Interviewer: The target is the putative auto-transporter adhesin head GIN domain-containing protein from the Telluria group.

Target sequence: MKNLHAAALASTLLLAAATAPAPAADKQDNSYGSETRTVAAFSGINLIGPFHVIVTPDAGNTIELSGPRGQFADIETSVNGDTLTVRQPRKEHHGWQFHLSFGKDSQRELVVRISAANLKSLRNAGSGDVELQRYQGQQLSLVSDGPGDITASGKVGALSVTANGSGDLDLRALQSASLNLQMNGPGDVEASGVTQELNLVVNGAGDLDIGDIRANRVSAALHGPGNVALRGSANEIRAEVYGSGDLEACSLSTGAASAVLRGPGEACLAGHIKKLDAEVHGSGDLTVRGLEAQNVRARLAGPGNMILSGTTVALSAQVSGSGELDARQLCARQSDVTVHGPGNAVVAVADKLDANRSRLVTYHR

Starting minibinder sequence: HEELKKDFKKKMKEFFQQLDDDELEELAKSPEMKELMLESYQEMAEILREKNDEKAKEKLKEAFQYFKQQVYKFLESR

Predicted structure:
């Protein structure tokens, strides 16, 4: 037991005598330059700082700092487990004085270029912007926790995105087979090219725009005031609108639709819809176009309206609130419509003897 | 009221950009501050139901000032 004590003392004395602090005078050197660091292997990146970051799929586990040489010593780079952390410690800068010129300093900005051949996760918690270039992989997790923006390009199998901060995400050049997206902040997200599954949950105030969808299934849950716009095609959509944000999916051609509106938010659905199950309990309106259905089930239980157009074999509708079911443009061969409250329903009913004839029927209590 | 929503989001983004990166990390780690942000978005949604734009603008200004005050209180306690 005494030998551990003696060995510890000898090691401490030797290390203390050999170490010298980095020169502080280099912080005043504004000359442009670069510095390359090689790090242990990593599959995750965690970013905490105001610096601009570029991530590429290159091999070598390298980090290149480019910019004013005096700033390089402030950038800590370390690998713990499988995660590379790049950060700028607060204590070496007096915060608000340092930020006085941040809007005008983009041309003198410190750039951090990271070579990441095996990347599986990227978190930006800082104020600097991040570019993920030419990604190729089976799965990727993107997390935005700060005000810095994320831009990404490439192709991924399973993409998971969590947007908690105020930074915007531009993912329009990043194609995915599946996208699982959770938006909890005020930052906006733009995406494109989902080819199998799209699952989204919007809790925050940020807006979401997803184009070029070619998916089997879309699931959308809107709980906050953020708006969602979807474009492309899907075999089916399940939409739940609980908050005040709107779902604009009338540019998404879908074959089956399920929609529940419980708040003041509105929704628009379209396509060659073969089956519809729709419920409106809140004050928002639901519009559904392009019905070519066997069955339409509609429930209207509040002051909001439901507007349906197209054709169906069977319509089953219940109106129990003060809203209107407007199905003037929905020709139904058979209808079962019940109105329990002060609202109404207007339905176009096909003549059983002549399918080319229809008449408007108004239901009220 | 889309313009009011955009202005509120811009002010939120500008506020977070004024914080240093240690402060941003403390906010990102805190479940209390995540809950405060979600509550603020729900309050904005309620305020945007107000049809009088000047009333909505005043209420959004008050909500934003309260949000900032709570964030500064949290950061000062650290």
């Amino acid at each position: 037991m005494k030998n551990l004590h003696a060995a510890a003392l000898a090691s401490t004395l030797l290390l203390a005598a050999a170490t010298a602090p980095a020169p502080a005078a280099d912080k005043q050197d504004n000359s442009y330059g670069s510095e390359t660091r090689t790090v242990a292997a990593f599959s995750g990146i965690n970013l905490i700082g105001p610096f601009h970051v570029i991530v590429t799929p290159d091999a070598g586990n390298t980090i290149e700092l480019s910019g004013p040489r005096g700033q390089f010593a402030d950038i800590e780079t370390s690998v713990n487990g499988d995660t590379l952390t790049v950060r700028q410690p607060r204590k070496e800068h007096h915060g608000w004085q340092f930020h006085l010129s941040f809007g005008k300093d983009s041309q003198r900005e410190l750039v951090v270029r990271i070579s990441a051949a095996n990347l599986k996760s990227l978190r930006n918690a800082g104020s600097g912007d991040v570019e993920l270039q030419r990604y190729q992989g089976q799965q990727l997790s993107l997390v935005s926790d700060g005000p810095g923006d994320i831009t990404a390009s490439g192709k991924v199998g399973a993409l998971s995105v969590t947007a908690n901060g105020s930074g915007d995400l531009d993912l329009r050049a990043l194609q995915s087979a599946s996208l699982n997206l959770q938006m909890n902040g005020p930052g906006d997200v733009e995406a494109s090219g989902v080819t199998q599954e799209l699952n989204l949950v919007v809790n925050g105030a940020g807006d979401l725009d997803i184009g070029d969808i070619r998916a089997n299934r879309v699931s959308a849950a809107l709980h906050g005031p953020g708006n969602v716009a979807l474009r492309g095609s899907a075999n089916e959509i399940r939409a739940e609108v609980y908050g005040s944000g709107d779902l604009e999916a009338c540019s998404l051609s879908t074959g089956a639709a399920s929609a529940v509106l419980r708040g003041p938010g509105e929704a628009c659905l379209a396509g060659h819809i073969k089956k519809l199950d729709a419920e409106v309990h809140g004050s928002g309106d639901l519009t559904v176009r392009g019905l070519e259905a066997q069955n339409v089930r509609a429930r209207l239980a509040g002051p909001g309206n439901m507007i349906l157009s197209g054709t169906t074999v069977a319509l089953s509708a219940q109106v129990s609130g003060s809203g209107e079911l407007d199905a003037r443009q929905l020709c139904a061969r058979q209808s079962d419509v019940t109105v329990h409250g002060p609202g109404n329903a207007v339905v176009a009913v096909a003549d059983k003897l002549d399918a080319n004839r229809s008449r408007l029927v108004t239901y009220h209590r | 009221h889309e313009e009011l929503k955009k202005d509120f989001k811009k002010k939120m983004k500008e506020f977070f950009q004024q914080l240093d990166d240690d402060e941003l990390e403390e906010l990102a780690k805190s479940p209390e501050m995540k809950e405060l942000m979600l509550e603020s978005y729900q309050e904005m949604a309620e305020i945007l139901r107000e049809k009088n734009d000047e009333k909505a603008k005043e209420k959004l200004k008050e909500a934003f000032q309260y949000f900032k005050q709570q964030v500064y209180k949290f950061l000062e306690s650290r």

Designer: Every structure and binding outcome here is computed from a model, not measured.

Interviewer: What does the mutation L19S do to the binder?

Designer: L19 sits in a loop and only grazes target H99. With serine, predicted affinity decreases sharply, so the starting design stays as the parent. No reliable bound arrangement emerges. Such a faint contact hardly explains that, though leucine may support the binder's own fold.

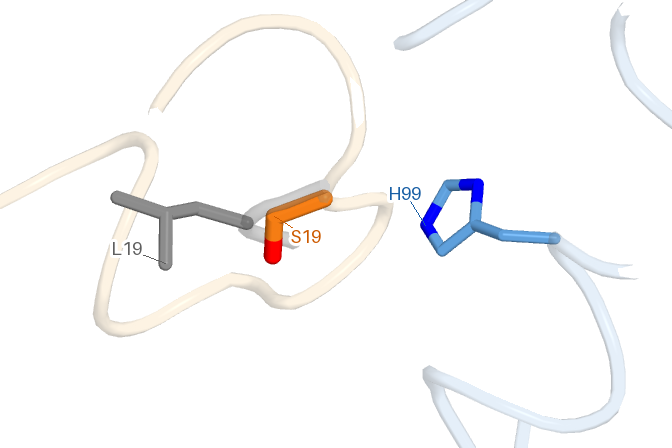
L19S laid onto the parent's pose near target H99, with the old side chain gray, the new one orange and the target residue blue. These views use one predicted model apiece and draw its polar contacts as dashes; only those that persist from model to model count as bonds in the text.

Interviewer: What about D21G, in helix 2?

Designer: D21 rests against target I48 and G49 and hydrogen-bonds to the backbone of target S127. The design is predicted to bind better and becomes the parent. Glycine merely brushes I48, but binder K13 gains target P147 and a salt bridge to D149, and binder L24 reaches target G126. Binder R49 loses target P264. Removing the side chain may let nearby residues settle differently.

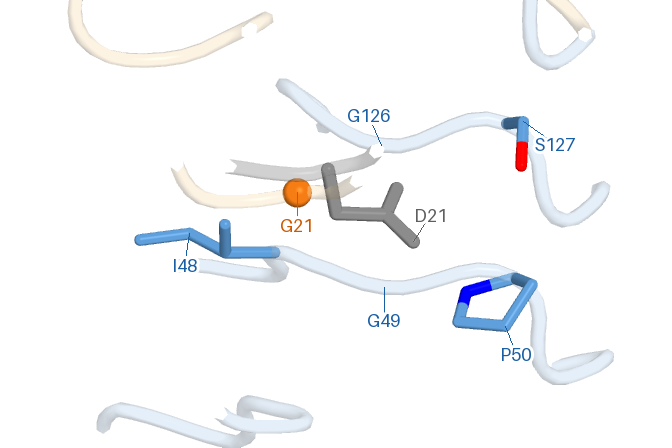
D21G beside target I48, G49, P50, G126 and S127.

Interviewer: How does reversing a charge with E2K turn out?

Designer: In the parent, E2 of helix 1 lies near target D207, another negative charge. Predicted affinity decreases greatly, and E2 stays. Lysine finds no lasting partner, although the binder adds contacts elsewhere, so the contacts don't explain the loss. One possibility is that glutamate better suits the partial positive charge at the start of a helix.

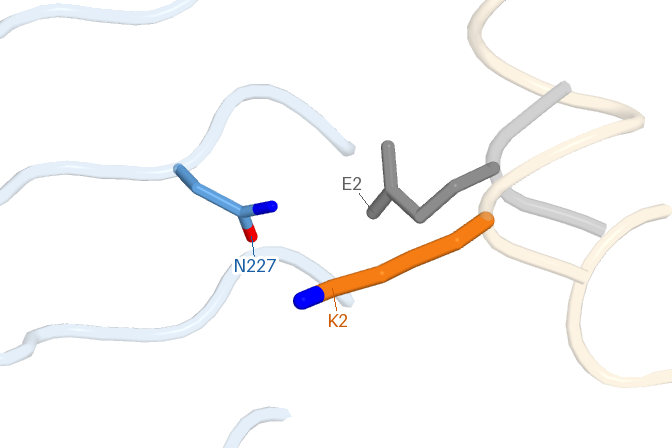
E2K with target N227.

Interviewer: And L38E, in helix 3?

Designer: L38 leans against target N203. This design is predicted to bind much worse and is dropped. Glutamate holds no steady contact, the pose shifts, and binder K13 loses target P147 and D149. A charge is probably costly where leucine offers a nonpolar surface for seating the helix.

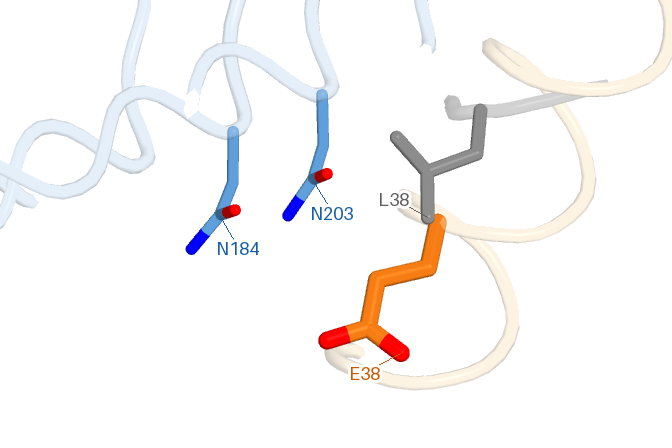
L38E near target N184 and N203.

Interviewer: What happens with K13P?

Designer: K13, in helix 1, touches target P147 and S166 and forms salt bridges with target D149 and D168. Proline brings a large decrease in predicted affinity, so the parent stands. The complex has no dependable pose, plausibly because proline lacks the backbone hydrogen that a helix needs and distorts this one.

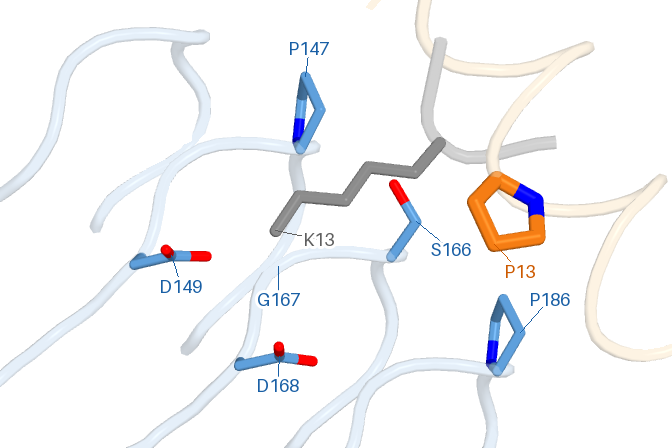
K13P among target P147, D149, S166, D168 and P186.

Interviewer: And K13H, at the same position?

Designer: It replaces the same lysine, with its bridges to target D149 and D168. Predicted affinity increases, and H13 is carried forward. Histidine gives up those bridges, stays against target P147 and S166, and hydrogen-bonds to both the side chain and backbone of S166. Binder F16 also meets that serine. A close polar fit on an intact helix seems to be worth more here than charge pairing.

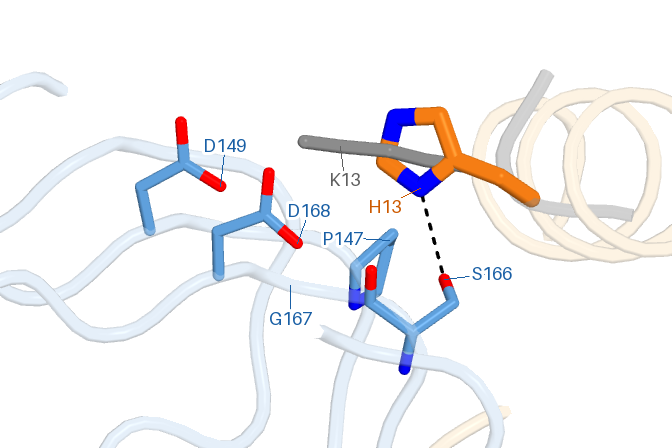
K13H among target P147, D149, S166, G167 and D168.

Interviewer: What does K5R do?

Designer: K5, in helix 1, makes a salt bridge with target D207 and a hydrogen bond to the backbone of target P225. Predicted affinity is about the same, so lysine stays. Arginine keeps the bridge and moves the hydrogen bond to the backbone of target A205, apparently an even trade.

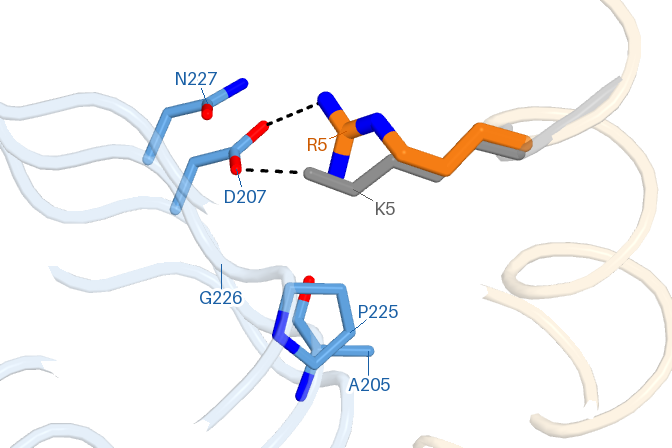
K5R with target A205, D207, P225, G226 and N227.

Interviewer: How about swapping rings with Y41H?

Designer: Y41, in helix 3, lies across target G185, P186, G204, A205 and P225. The histidine design is predicted to bind far worse, and tyrosine is retained. Histidine covers most of that patch but misses P225, while binder L38 loses target N203. Glycine, alanine and proline present a low, largely nonpolar surface that probably favors the larger, more hydrophobic ring.

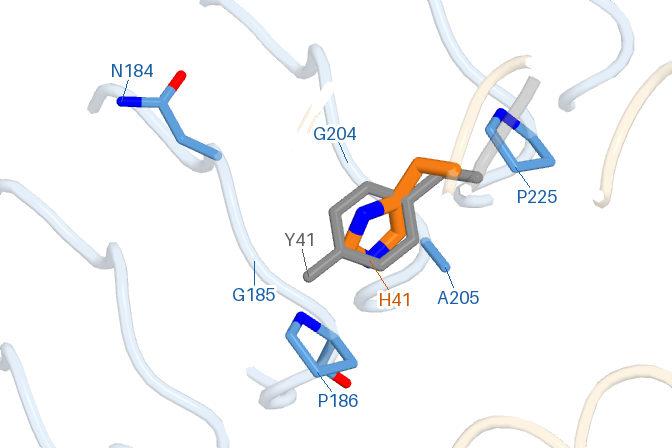
Y41H with target G185, P186, G204, A205 and P225.

Interviewer: What comes of Q18V?

Designer: Q18, at the end of helix 1, has only a glancing contact with target H99. Predicted affinity decreases steeply, and the mutation is discarded. Valine has no consistent target contact, but that small change explains little. Its branching next to the backbone is unfavorable in helices, which might unsettle this one.

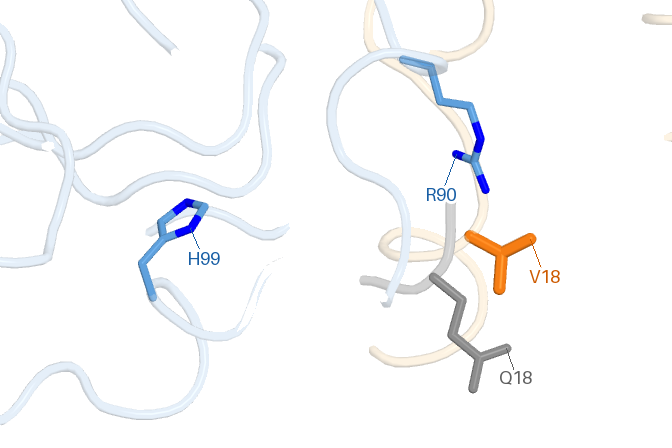
Q18V near target R90 and H99.

Interviewer: What if G21D restores the original aspartate?

Designer: G21 just skims target I48. Predicted binding is essentially unchanged, so the parent keeps glycine. Aspartate again rests against target I48 and G49, while binder L24 loses target G126. The earlier advantage of glycine doesn't show now that the binder carries H13, so it may depend on the surrounding sequence.

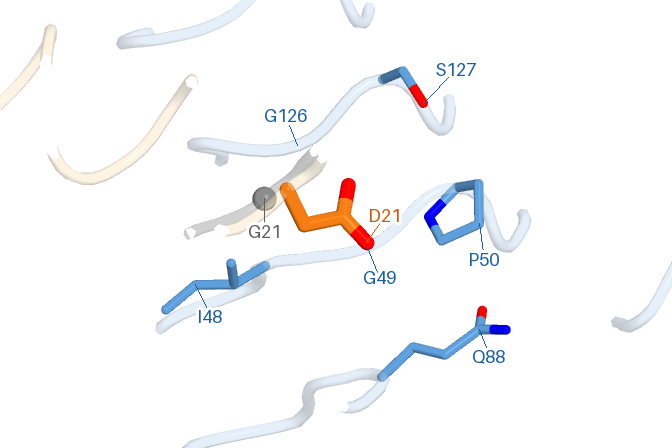
G21D beside target I48, G49, G126 and S127.

Interviewer: How does Q17M fare?

Designer: Q17, in helix 1, sits against target P147. With methionine the design is predicted to bind better, and it becomes the parent. M17 keeps that contact and extends to target S127. A flexible, nonpolar chain probably fits the proline ring and its surroundings better than a polar amide does.

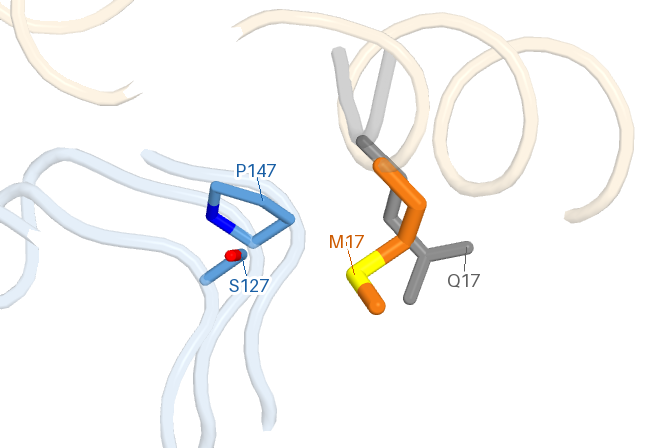
Q17M with target S127 and P147.

Interviewer: What about lengthening an acid with D22E?

Designer: D22, in helix 2, forms a salt bridge with target R87, lies against target R90 and hydrogen-bonds to its backbone. Predicted affinity hardly moves, and D22 remains. Glutamate loses the hydrogen bond but preserves the other interactions, suggesting that negative charge near these arginines matters more than exact length.

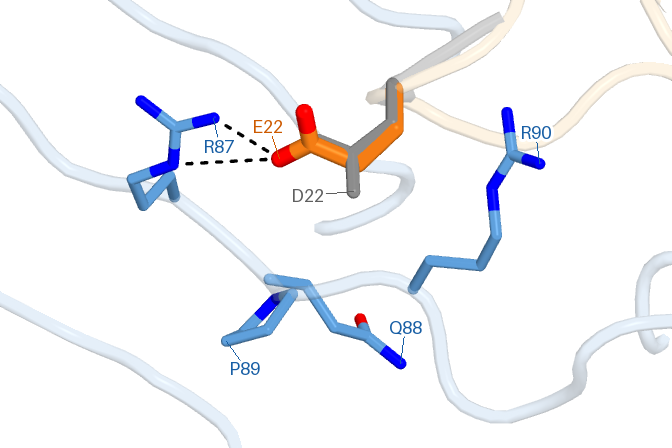
D22E beside target R87, Q88, P89 and R90.

Interviewer: And K5R on the parent that now carries M17?

Designer: K5 still pairs with target D207 and bonds to the backbone of target P225. Again predicted binding is level, and lysine is kept. Arginine holds D207 and bonds to the backbone of target A205, which binder K9 no longer rests against. Either positive side chain appears to serve.

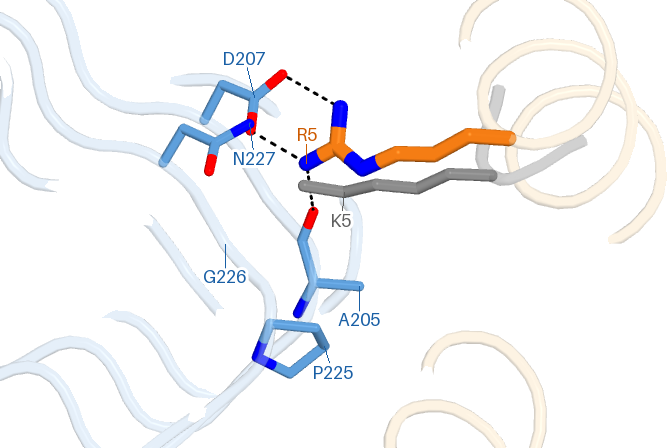
K5R near target A205, D207 and P225.

Interviewer: What does E76A change?

Designer: E76 is in helix 4 and has no persistent contact with the target. The design is predicted to bind about as well as the parent and isn't adopted. Alanine makes no lasting contact either, as expected for a position away from the interface.

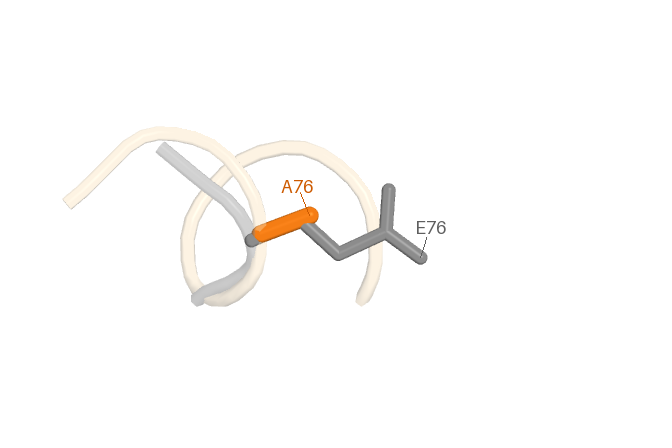
E76A, with no target residue close enough to draw.

Interviewer: How does E25Y do?

Designer: E25, in helix 2, touches target I48 and forms a salt bridge with target R123. There is a large decrease in predicted affinity, so glutamate stays. Tyrosine keeps I48 but loses the bridge, and binder Y41 trades target P225 for N184. The missing charge pair is a likely cause, perhaps compounded by the change at Y41.

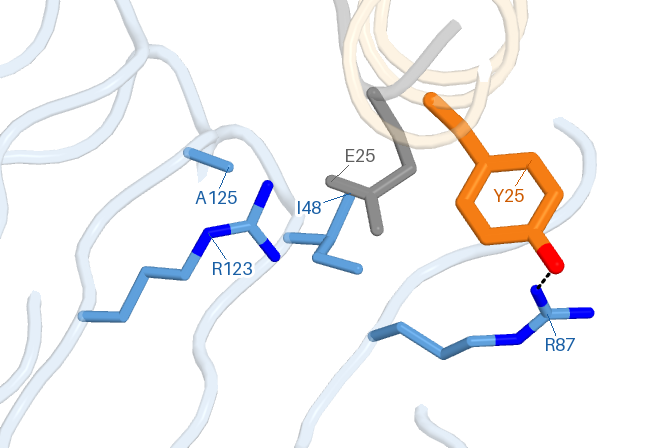
E25Y with target I48, R87, R123 and A125.

Interviewer: And M17A?

Designer: M17 spans target S127 and P147. Alanine is predicted to bind worse, so methionine remains. The short side chain scarcely reaches P147, and binder F16 loses target S166. Taken with glutamine, this suggests that the position benefits from both reach and nonpolar character.

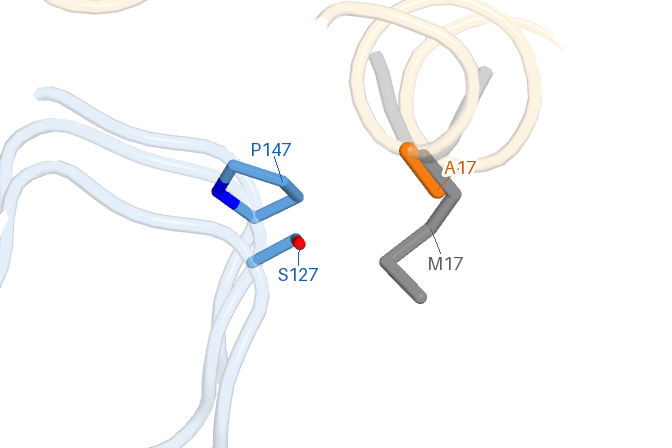
M17A with target S127 and P147.

Interviewer: Which design is best overall?

Designer: The one carrying D21G, K13H and Q17M. It is predicted to bind far better than the start, with a confidently modelled interface.

Its sequence: HEELKKDFKKKMHEFFMQLDGDELEELAKSPEMKELMLESYQEMAEILREKNDEKAKEKLKEAFQYFKQQVYKFLESR

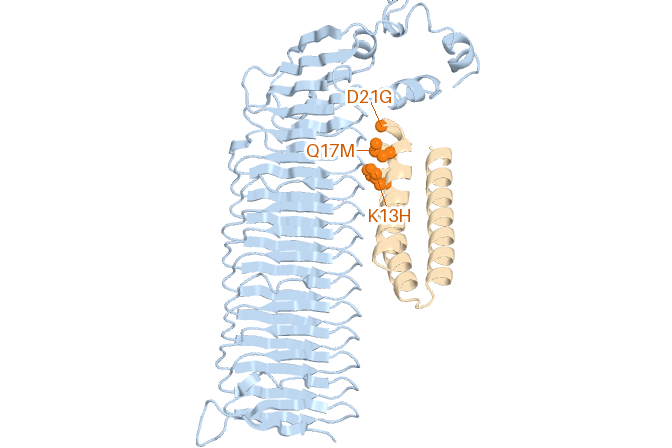
The whole final complex, with the target pale blue, the binder pale orange and side chains that differ from the start as orange spheres.

Interviewer: What does this target want from a binder?

Designer: The predictions favor close coverage of its glycine- and proline-rich loops. That means tyrosine at binder position 41, stretching from target P186 to P225, and leucine at binder position 38, against target N184 and N203. Around target P147, they favor a long nonpolar side chain at binder position 17 and histidine at 13, which hydrogen-bonds to target S166.

Complementary charges flank those contacts. Binder K5 and K9 meet target D207, with K9 also reaching D188, while binder D22 and E25 meet target R87 and R123, respectively. Position 5 accepts lysine or arginine, and 22 either acid. Glycine and aspartate at binder position 21 come out alike once H13 is present.

On the binder, the predictions disfavor proline at 13, alanine at 17, tyrosine in place of the acid at 25, an acid at 38 and a smaller ring at 41. They also favor keeping E2, Q18 and L19: these residues have little contact with the target, yet the mutation tried at each sharply lowers predicted affinity.